Mutating an antibody Fv against a Planctomycetia transcriptional repressor

A tryptophan in a short loop between two helices is the landmark of this site on a transcriptional repressor from Planctomycetia. The binder is an antibody Fv that straddles the loop and reaches the helices around it. All structures and outcomes here are computed predictions, and none has been measured.

Target sequence, possibly a single domain of the protein: MPEVSISDAEWQVMNVVWDDEPITSQEIIGQLEDRCAWAPATVRTMLHRLVKKQVLAYEADGNRYVYRARAKRKDCIKQASSSFLERVFAGARGQLLAHFISGSKLTSAEITQLRQLLDQQEKKR

Starting Fv: VH: QVQLKESGPGILQPSQTLSLTCSFSGFDLSTSGSLESWIRQPSGKGLEWLAHILDDDITIYNPSLKSRLKISKDTSNNQVFLKITSVDTADTATYYCVQGNLKYWGQGTSVTVSS VL: DIVLTQSPGSLAVSLGQRATISCRASESVSDDGIYALHWYQQKPGQPPKLLIYRASNRASGIPDRFSGSGSRTDFTLTINPVEADDVATYYCQQGWDMPITFGAGTKLEIK

Predicted structure:
Amino acid sequence: MPEVSISDAEWQVMNVVWDDEPITSQEIIGQLEDRCAWAPATVRTMLHRLVKKQVLAYEADGNRYVYRARAKRKDCIKQASSSFLERVFAGARGQLLAHFISGSKLTSAEITQLRQLLDQQEKKR
Amino acid sequence: QVQLKESGPGILQPSQTLSLTCSFSGFDLSTSGSLESWIRQPSGKGLEWLAHILDDDITIYNPSLKSRLKISKDTSNNQVFLKITSVDTADTATYYCVQGNLKYWGQGTSVTVSS
Amino acid sequence: DIVLTQSPGSLAVSLGQRATISCRASESVSDDGIYALHWYQQKPGQPPKLLIYRASNRASGIPDRFSGSGSRTDFTLTINPVEADDVATYYCQQGWDMPITFGAGTKLEIK
């Protein structure tokens, strides 16, 4: 898959698709009416753009199209996170993590989970 | 309360580029899923949609004018812009900045293209 | 392009009577509970003001004497009773397909 930039507006559409795929354009429009003030024409334009970016695919089902994601949510999150890391922190993973940890009020369970993840990373060295 | 104010040159000559600015207050253009538009209305005539912008990567143009239109925004200054190249007298109109799927409208700015 | 045909082009109504404005779309602008037809009021020297969205929902601050109805290709704006403040041009607008289009307008006057 080529590297793909997904805009904030396109993320709104993709989250609907990932949650409920396979899904029709009518169902996507209906769910977004409560979240966004987008007309059906606007939503269909975004669907067309996402298909051209190879992030979505569709099949005809009678008189309508049924959409599925070609890109997995996890992969898009990884790519966006890596892009953010490079642009804002110049690839400095430690600084990114320190920023989020120092700015957060972590529960004991979260601290335990982070320690386990750090222990796992140490073993891979 | 969303408030919009258009500004533009007032008068142009044919072949020039029309540049319009819309300044927003009461709404942050960096809001996810925001939708801004330009619409024009020649004196005593109907309304013509020109363009939508959601993000810098998502712009949608009226196909009859697409080759001459450029919509853009500057979220840090809370402004939306429209450029129309190679204007002629048919581009004489009041130009409106609009927000939220044509819900909130500015007062409009009058543009005259005179030969 | 979806063409919206409004009728009548102009309308003169006595105070207290009913005004009915029609908008006909060249293609359907609604399906399965989704409506992309809206109504605007424009007074001279002012921008359009949203009256009715998604065929039948009144915008904030719009009195209940304004109502909208219809589906698919045929839509109606009703003003009942008509008051002096209602002198304006009324437009329908569709957002079903690109490009976004408006009707040509209906001018309402008081007899």
């Amino acid at each position: 898959m080529p590297e793909v930039s997904i805009s904030d507006a396109e993320w709104q559409v993709m989250n609907v698709v990932w949650d409920d795929e396979p899904i029709t354009s009518q169902e996507i429009i209906g769910q977004l009416e409560d979240r966004c003030a987008w007309a059906p024409a606007t939503v269909r334009t975004m669907l067309h753009r996402l298909v051209k970016k190879q992030v979505l695919a569709y099949e005809a089902d009678g008189n309508r199209y049924v959409y599925r994601a070609r890109a997995k949510r996890k992969d898009c999150i990884k790519q966006a996170s890596s892009s953010f890391l490079e642009r804002v922190f110049a690839g400095a993973r430690g600084q990114l993590l320190a920023h989020f940890i120092s700015g957060s009020k972590l529960t004991s369970a979260e601290i335990t989970q982070l320690r386990q993840l750090l222990d796992q990373q140490e073993k891979k060295r | 309360q969303v408030q919009l104010k258009e500004s533009g040159p007032g008068i142009l000559q044919p072949s020039q580029t029309l540049s319009l600015t819309c300044s927003f207050s009461g709404f942050d253009l960096s809001t996810s899923g925001s939708l801004e538009s330009w619409i024009r209305q020649p004196s005593g005539k109907g309304l013509e949609w020109l363009a939508h912008i959601l993000d810098d990567d998502i712009t949608i143009y009226n196909p009859s004018l697409k080759s001459r239109l450029k919509i853009s925004k500057d979220t840090s200054n809370n402004q939306v812009f429209l450029k129309i190249t190679s204007v002629d007298t048919a581009d004489t109109a009041t130009y409106y900045c609009v927000q939220g799927n044509l819900k909130y409208w500015g007062q409009g700015t009058s543009v005259t293209v005179s030969s | 392009d979806i063409v919206l045909t409004q009728s009548p082009g102009s309308l003169a109504v006595s105070l207290g009577q009913r005004a009915t404005i029609s908008c006909r779309a060249s293609e359907s602008v609604s399906d399965d509970g989704i409506y992309a037809l809206h109504w605007y009021q424009q007074k001279p020297g002012q921008p359009p003001k949203l009256l009715i969205y998604r065929a039948s929902n009144r915008a904030s601050g719009i009195p209940d004497r304004f109502s909208g109805s219809g589906s698919r290709t045929d839509f109606t704006l009703t003003i009942n009773p008509v008051e002096a403040d209602d002198v304006a041009t009324y437009y329908c607008q569709q957002g079903w397909d690109m490009p976004i289009t408006f009707g040509a307008g209906t001018k309402l006057e008081i007899k």

Binder residues carry H: for the heavy chain or L: for the light chain, and target residues have no prefix. Numbering is sequential along each chain and follows no antibody scheme. Each trial mutates the incumbent, the best design so far, and is compared with it.

Trial 1. H:Gly33Ile puts a branched side chain in CDR-H1, where the glycine makes a backbone hydrogen bond to Trp38, the loop tryptophan. The mutation makes predicted binding weaker. The variant has no reliable pose from which to read contacts. Glycine probably lets the two loops approach closely, in a conformation that isoleucine finds awkward.

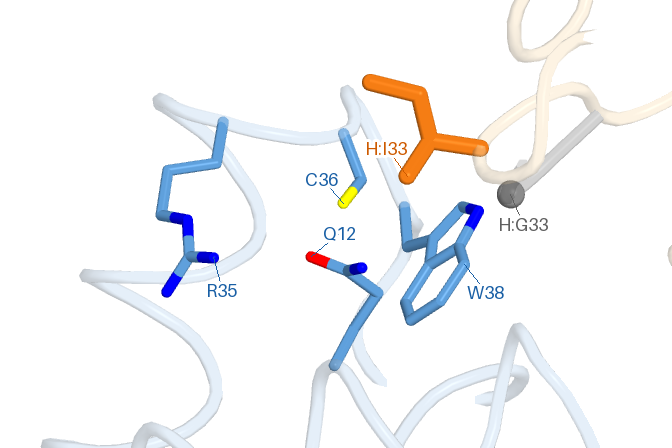
H:Gly33Ile near Gln12, Cys36 and Trp38, with the old side chain gray, the new one orange and target residues blue, as in all the close-ups. Only one of the repeated predictions is pictured each time, with dashes for its possible hydrogen bonds; the text goes by what most predictions agree on, which may be fewer bonds.

Trial 2. L:Trp96Phe shrinks a CDR-L3 aromatic that rests against Pro40 and Arg44 and makes backbone hydrogen bonds with Ala41 and Arg44. Bearing this substitution, the binder is predicted to bind the target much less strongly. The model cannot place it with confidence. Backbone bonds need no particular side chain, so I suspect the broad indole is what seats this loop against the start of the helix.

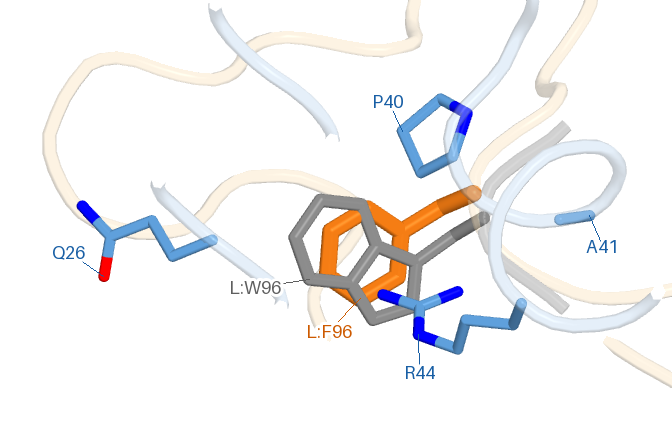
L:Trp96Phe with Gln26, Pro40, Ala41 and Arg44.

Trial 3. H:Asp55Glu, H:Ile58Leu and L:Ile34Val come together. In CDR-H2, H:Asp55 hydrogen-bonds to Ser7 and the backbone of Asp8 and Ala9, while H:Ile58 lies against Glu10, Met46 and Arg49. In CDR-L1, L:Ile34 touches Ile29. Under these mutations, modelled binding is far worse, and no dependable pose emerges. The aspartate looks like a cap for the first turn of a helix, a job sensitive to side-chain length, but any of the three conservative changes could be responsible.

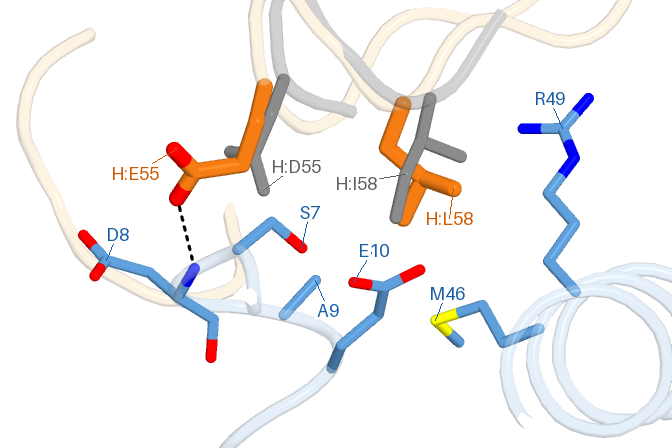
H:Ile58Leu and H:Asp55Glu beside Ser7, Asp8, Ala9, Glu10, Met46 and Arg49.

Trial 4. H:Asp55Leu, H:Asp57Phe and H:Ile60Gly all fall in CDR-H2. They replace the apparent helix cap, an aspartate with a backbone hydrogen bond to Arg49, and an isoleucine resting on Thr45. Taken as a whole, the variant is expected to bind far less tightly than the incumbent. Its placement is uncertain. Two carboxylates become hydrophobic beside a polar surface and a packing side chain disappears, and these costs cannot be separated.

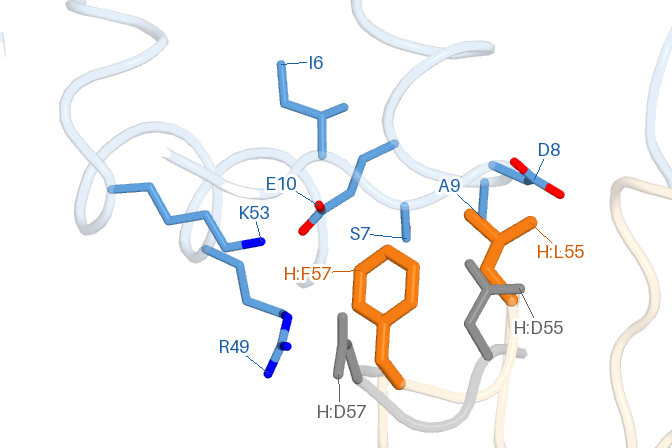
H:Asp55Leu and H:Asp57Phe, overlaid on the incumbent's pose, near Ser7, Asp8, Glu10, Arg49 and Lys53.

Trial 5. L:Trp96Asp swaps the indole lying against Pro40 and Arg44 for a small acid. Set against the incumbent for predicted binding, the advantage goes heavily to the incumbent. Again the complex has no trustworthy arrangement. An aspartate could in principle pair with Arg44, but together with the phenylalanine result, this suggests that the position needs tryptophan's size and shape.

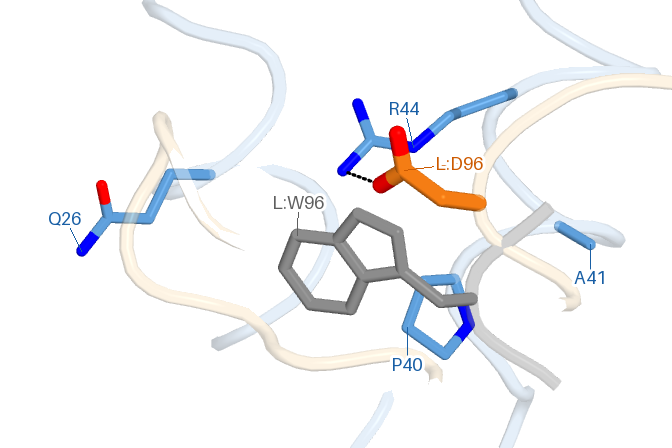
L:Trp96Asp with Gln26, Pro40, Ala41 and Arg44.

Trial 6. H:Asp57Glu adds one methylene to a CDR-H2 residue whose only contact is a backbone hydrogen bond to Arg49. The mutation makes predicted binding much stronger. Glutamate keeps that bond and adds a salt bridge with Lys53, a hydrogen bond to Ser5 and packing against Ser7. Next door, H:Ile58 trades Met46 for Ser7. The longer side chain apparently reaches partners that aspartate cannot, which seems to outweigh the nearby like charge of Glu10. This variant becomes the incumbent.

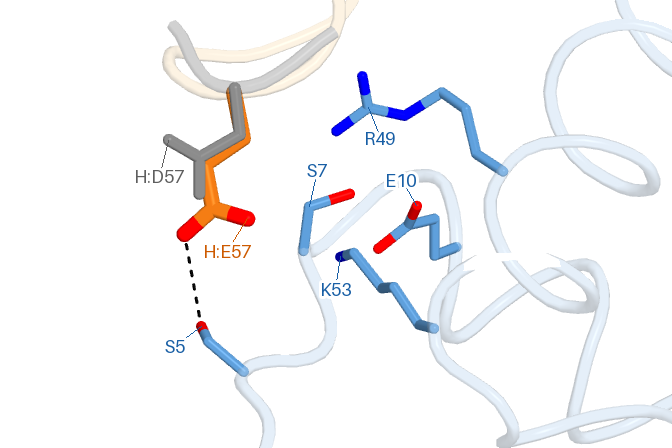
H:Asp57Glu among Ser5, Ser7, Glu10, Arg49 and Lys53.

Trial 7. H:Gly33Asp, H:His52Leu and L:Gly95Arg alter the glycine bonded to Trp38, a CDR-H2 histidine that grazes Thr42, and a CDR-L3 glycine bonded backbone to backbone with Ala41. Bearing these substitutions, the binder is expected to bind much less strongly. H:Asp33 touches Cys36 in place of the Trp38 bond, H:Leu52 still only grazes Thr42, and L:Arg95 keeps the Ala41 bond while meeting Ala39. Among other shifts, H:Leu35 leaves Trp38 and L:Asp31 loses a hydrogen bond to Gln26. Filling both glycine positions may push the Fv off the tryptophan loop, though no single mutation can be blamed.

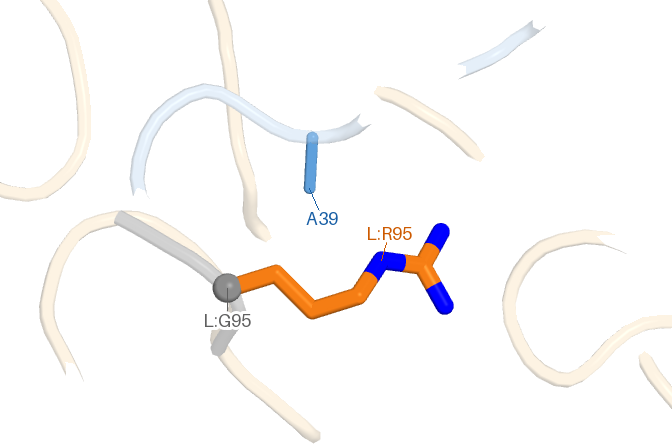
L:Gly95Arg beside Ala39.

Trial 8. L:Met98Leu changes a CDR-L3 side chain that sits against Ala41. Under this mutation, predicted binding is worse. Leucine still touches Ala41, but L:Trp96 loses its backbone bond to that residue and H:Ile58 slips off Ser7. A branched side chain may fit less easily than flexible methionine and nudge the loop out of position.

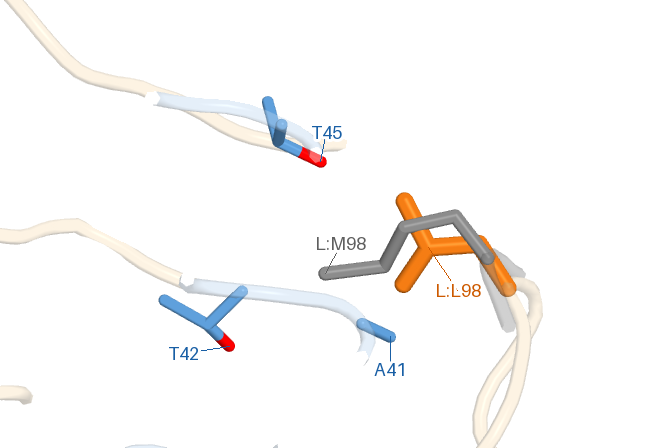
L:Met98Leu near Ala41, Thr42 and Thr45.

Trial 9. H:Gly33Asp returns with H:Ile60Leu and L:Asp32Met. The original residues supply the backbone bond to Trp38, packing against Thr45 and a salt bridge from CDR-L1 to Arg64, respectively. Taken together, the mutations are predicted to leave the Fv binding far less tightly than the incumbent. No convincing pose is found. Methionine cannot make the salt bridge, and H:Gly33 again acquires a side chain, so there is more than one plausible cause.

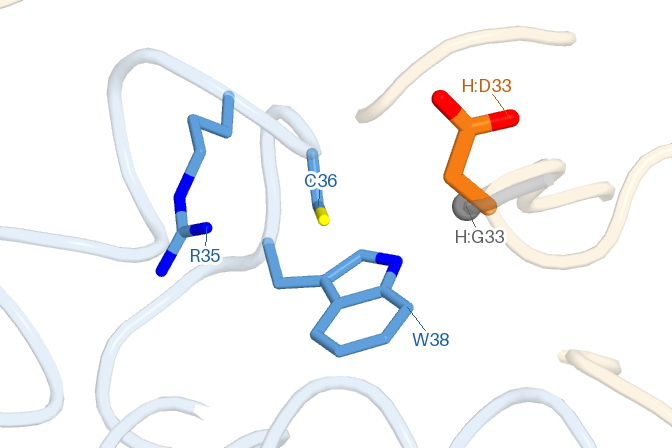
H:Gly33Asp beside Arg35, Cys36 and Trp38.

Trial 10. H:Ser34Leu, H:Asp55Trp and H:Asn101Phe enlarge three polar residues. The CDR-H1 serine brushes Trp38, the aspartate bonds to Ser7, Asp8 and Ala9, and the CDR-H3 asparagine contacts Ala37. Comparing variant and incumbent on modelled binding, the incumbent has a large advantage. The variant does not dock with any certainty. Tryptophan cannot accept hydrogen bonds as the carboxylate does, and added bulk at the other two positions may crowd the target loop.

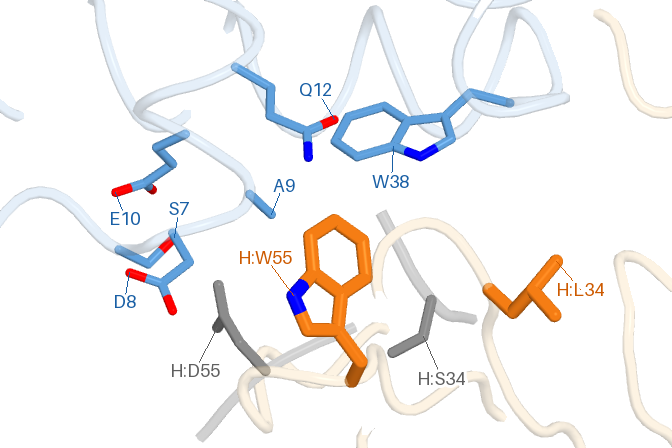
H:Asp55Trp and H:Ser34Leu with Ser7, Asp8, Ala9, Gln12 and Trp38.

Trial 11. L:Gly95Leu adds a hydrophobic side chain to the glycine whose backbone pairs with Ala41. The mutation makes computed binding weaker. Leucine preserves that bond and gains contact with Ala39, but H:Leu35 comes away from Trp38. The same exchange appears in the arginine variant of trial 7, which suggests that a large side chain here acts as a wedge, gaining a small contact at the expense of a more useful one.

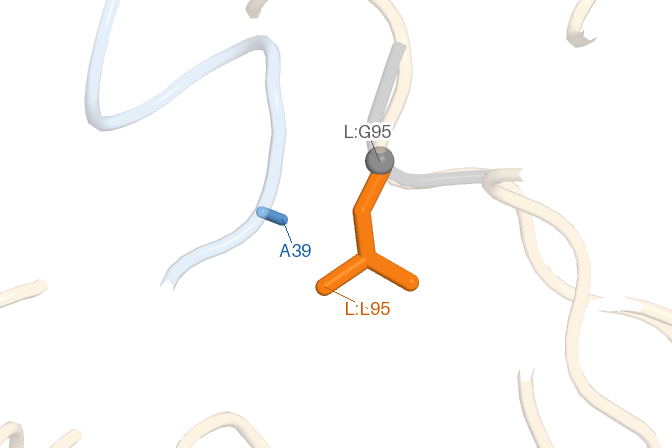
L:Gly95Leu beside Ala39.

Trial 12. H:Leu35Gly removes the CDR-H1 side chain lying on Trp38, L:Ile34Phe enlarges the one touching Ile29, and L:Gly95Arg again replaces the glycine bonded to Ala41. Bearing these substitutions, the binder is predicted to hold the target much less strongly. Its position on the target is unresolved. Losing the leucine probably uncovers part of Trp38, although either light-chain mutation could also contribute.

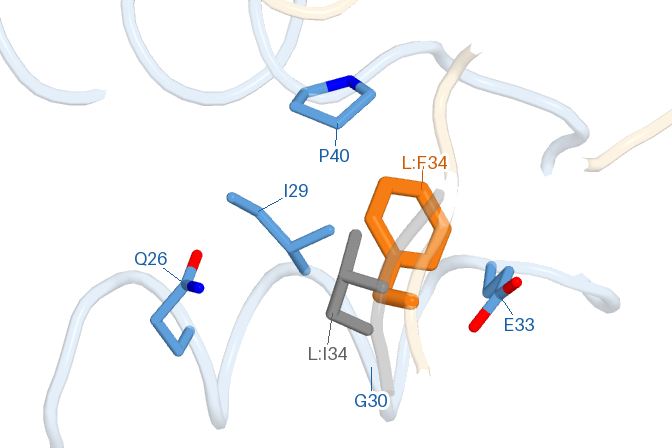
L:Ile34Phe, overlaid on the incumbent's pose, near Gln26, Ile29, Gly30, Glu33 and Pro40.

Trial 13. H:Asp28Ser in CDR-H1 accompanies H:Asn101Asp and H:Leu102Phe in CDR-H3. Of the original residues, only H:Asn101 makes a steady target contact, with Ala37. Under these mutations, predicted binding is better. H:Asp101 keeps the Ala37 contact and the other two still make no consistent contact, so the contacts do not explain the gain. An effect on loop shape is possible, but the credit belongs to the set. All three are carried forward in the new incumbent.

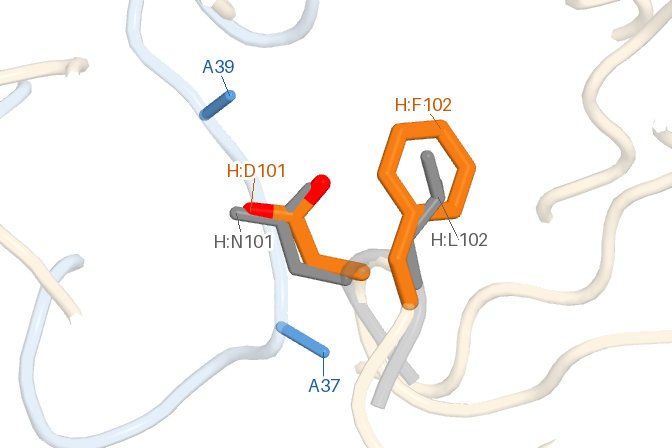
H:Asn101Asp and H:Leu102Phe with Ala37 and Ala39.

Trial 14. H:Gly33Val, H:Leu54Lys and H:Asp55Ser are combined. In this incumbent the glycine pairs with the backbone of Ala37, the CDR-H2 leucine nestles among Ala9, Trp38, Thr42 and Met46, and the aspartate retains its bonds to Ser7, Asp8 and Ala9. Taken as a whole, the variant is expected to bind far less tightly than the incumbent. The model settles on no clear pose. Burying lysine in a largely nonpolar pocket is likely to be costly, but the other two mutations also disturb close contacts.

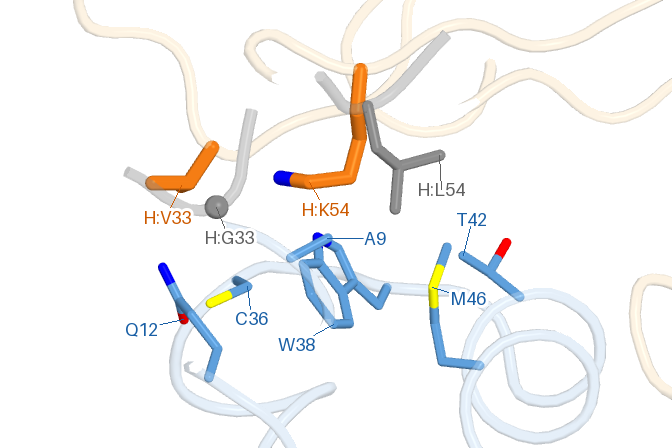
H:Leu54Lys and H:Gly33Val around Ala9, Cys36, Trp38, Thr42 and Met46.

Trial 15. H:Leu35Ala, H:Leu54Ile and L:Trp96Gln change three hydrophobic residues. H:Leu35 now covers Ala37 and Trp38, H:Leu54 fills the pocket beside Trp38, and L:Trp96 lies on Pro40 with backbone bonds to Ala41 and Arg44. In predicted binding, variant against incumbent, the incumbent wins by a wide margin. The variant cannot be reliably positioned. Given trials 2 and 5, losing the indole could be enough, so this says little about whether isoleucine fits the pocket.

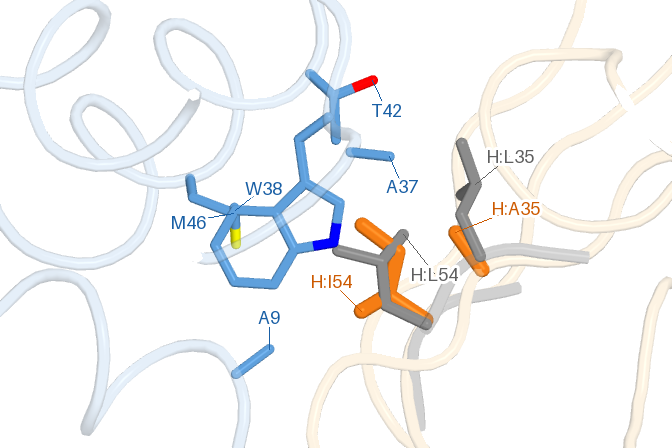
H:Leu54Ile and H:Leu35Ala around Ala9, Ala37, Trp38, Thr42 and Met46.

Trial 16. L:Arg54Lys changes a CDR-L2 arginine that lies against Glu33 and forms salt bridges with both Glu33 and Asp34. The mutation makes predicted binding essentially no different. Lysine keeps the Glu33 contacts and gives up Asp34. Elsewhere, L:Ile34 gains Gln26, H:Asp101 leaves Ala37, and H:Glu57 is no longer close to Glu10. One salt bridge may be sufficient here, or these small shifts may cancel. The incumbent keeps its arginine.

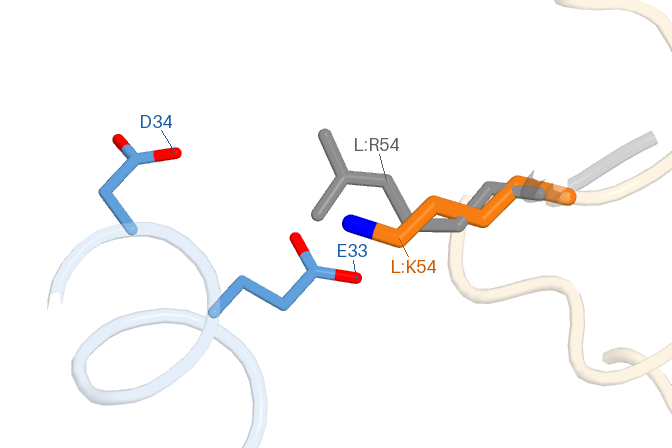
L:Arg54Lys facing Glu33 and Asp34.

Trial 17. H:Ile60Thr makes the side chain resting on Thr45 smaller and more polar. Bearing this substitution, the binder is predicted to bind much less strongly. Threonine hardly reaches Thr45. H:His52 gains contact with Thr42 while L:Met98 loses it, and H:Asp55 loses its bond to the Asp8 backbone. The isoleucine seems to brace CDR-H2 against this helix, a reading consistent with the glycine and leucine variants, although those carry other mutations.

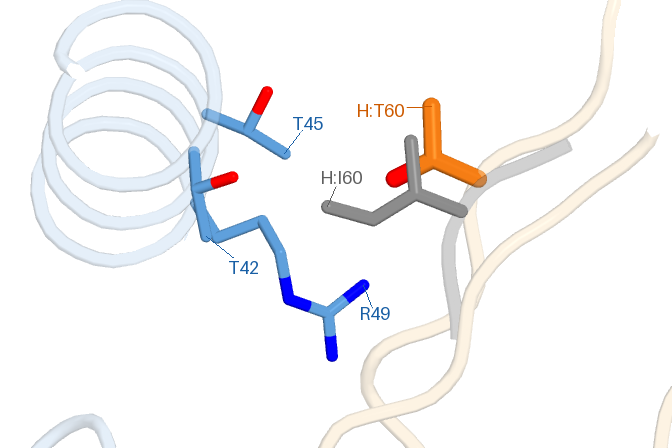
H:Ile60Thr near Thr42, Thr45 and Arg49.

The best design overall comes from trial 13 and carries H:Asp28Ser, H:Asp57Glu, H:Asn101Asp and H:Leu102Phe. It is predicted to bind far better than the starting Fv, with moderate confidence in the modelled interface.

Final Fv: VH: QVQLKESGPGILQPSQTLSLTCSFSGFSLSTSGSLESWIRQPSGKGLEWLAHILDDEITIYNPSLKSRLKISKDTSNNQVFLKITSVDTADTATYYCVQGDFKYWGQGTSVTVSS VL: DIVLTQSPGSLAVSLGQRATISCRASESVSDDGIYALHWYQQKPGQPPKLLIYRASNRASGIPDRFSGSGSRTDFTLTINPVEADDVATYYCQQGWDMPITFGAGTKLEIK

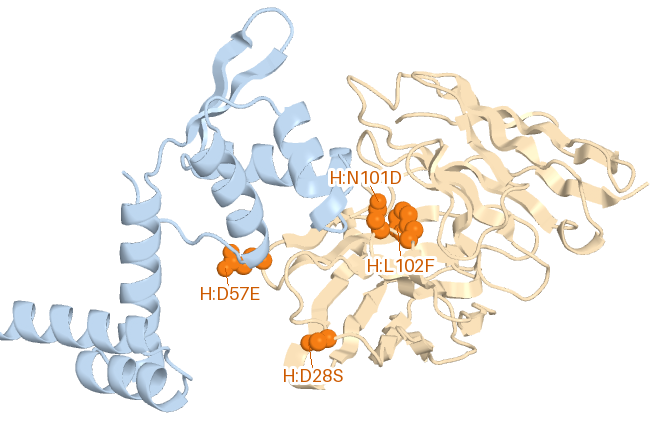
The whole final complex, with the target pale blue, the binder pale orange and the side chains that differ from the start shown as orange spheres.

The predictions favor a close, mostly hydrophobic fit around Trp38 and the helix that follows it. Single mutations support tryptophan at L:96 over Pro40, methionine at L:98 against Ala41, isoleucine at H:60 on Thr45, and glycine at H:33 and L:95, where the backbones meet. Leucines at H:35 and H:54 flank Trp38, and aspartate at H:55 appears to cap the helix beginning at Asp8. These three look worth keeping, though they are only ever changed alongside other residues.

At the edges, the predictions favor charged side chains with enough reach. Glutamate at H:57 gives the clearest single gain. Its Ser5 and Ser7 contacts persist in the final model, whereas the Lys53 salt bridge does not. Acidic residues at L:97 and in CDR-L1 meet Arg44 and Arg64, and either arginine or lysine at L:54 suits Glu33. Serine at H:28, aspartate at H:101 and phenylalanine at H:102 are favored as a group. The changes to avoid, on these predictions, are bulk at the two glycines, smaller side chains at L:96 or H:60, and even seemingly conservative swaps among the central packing residues.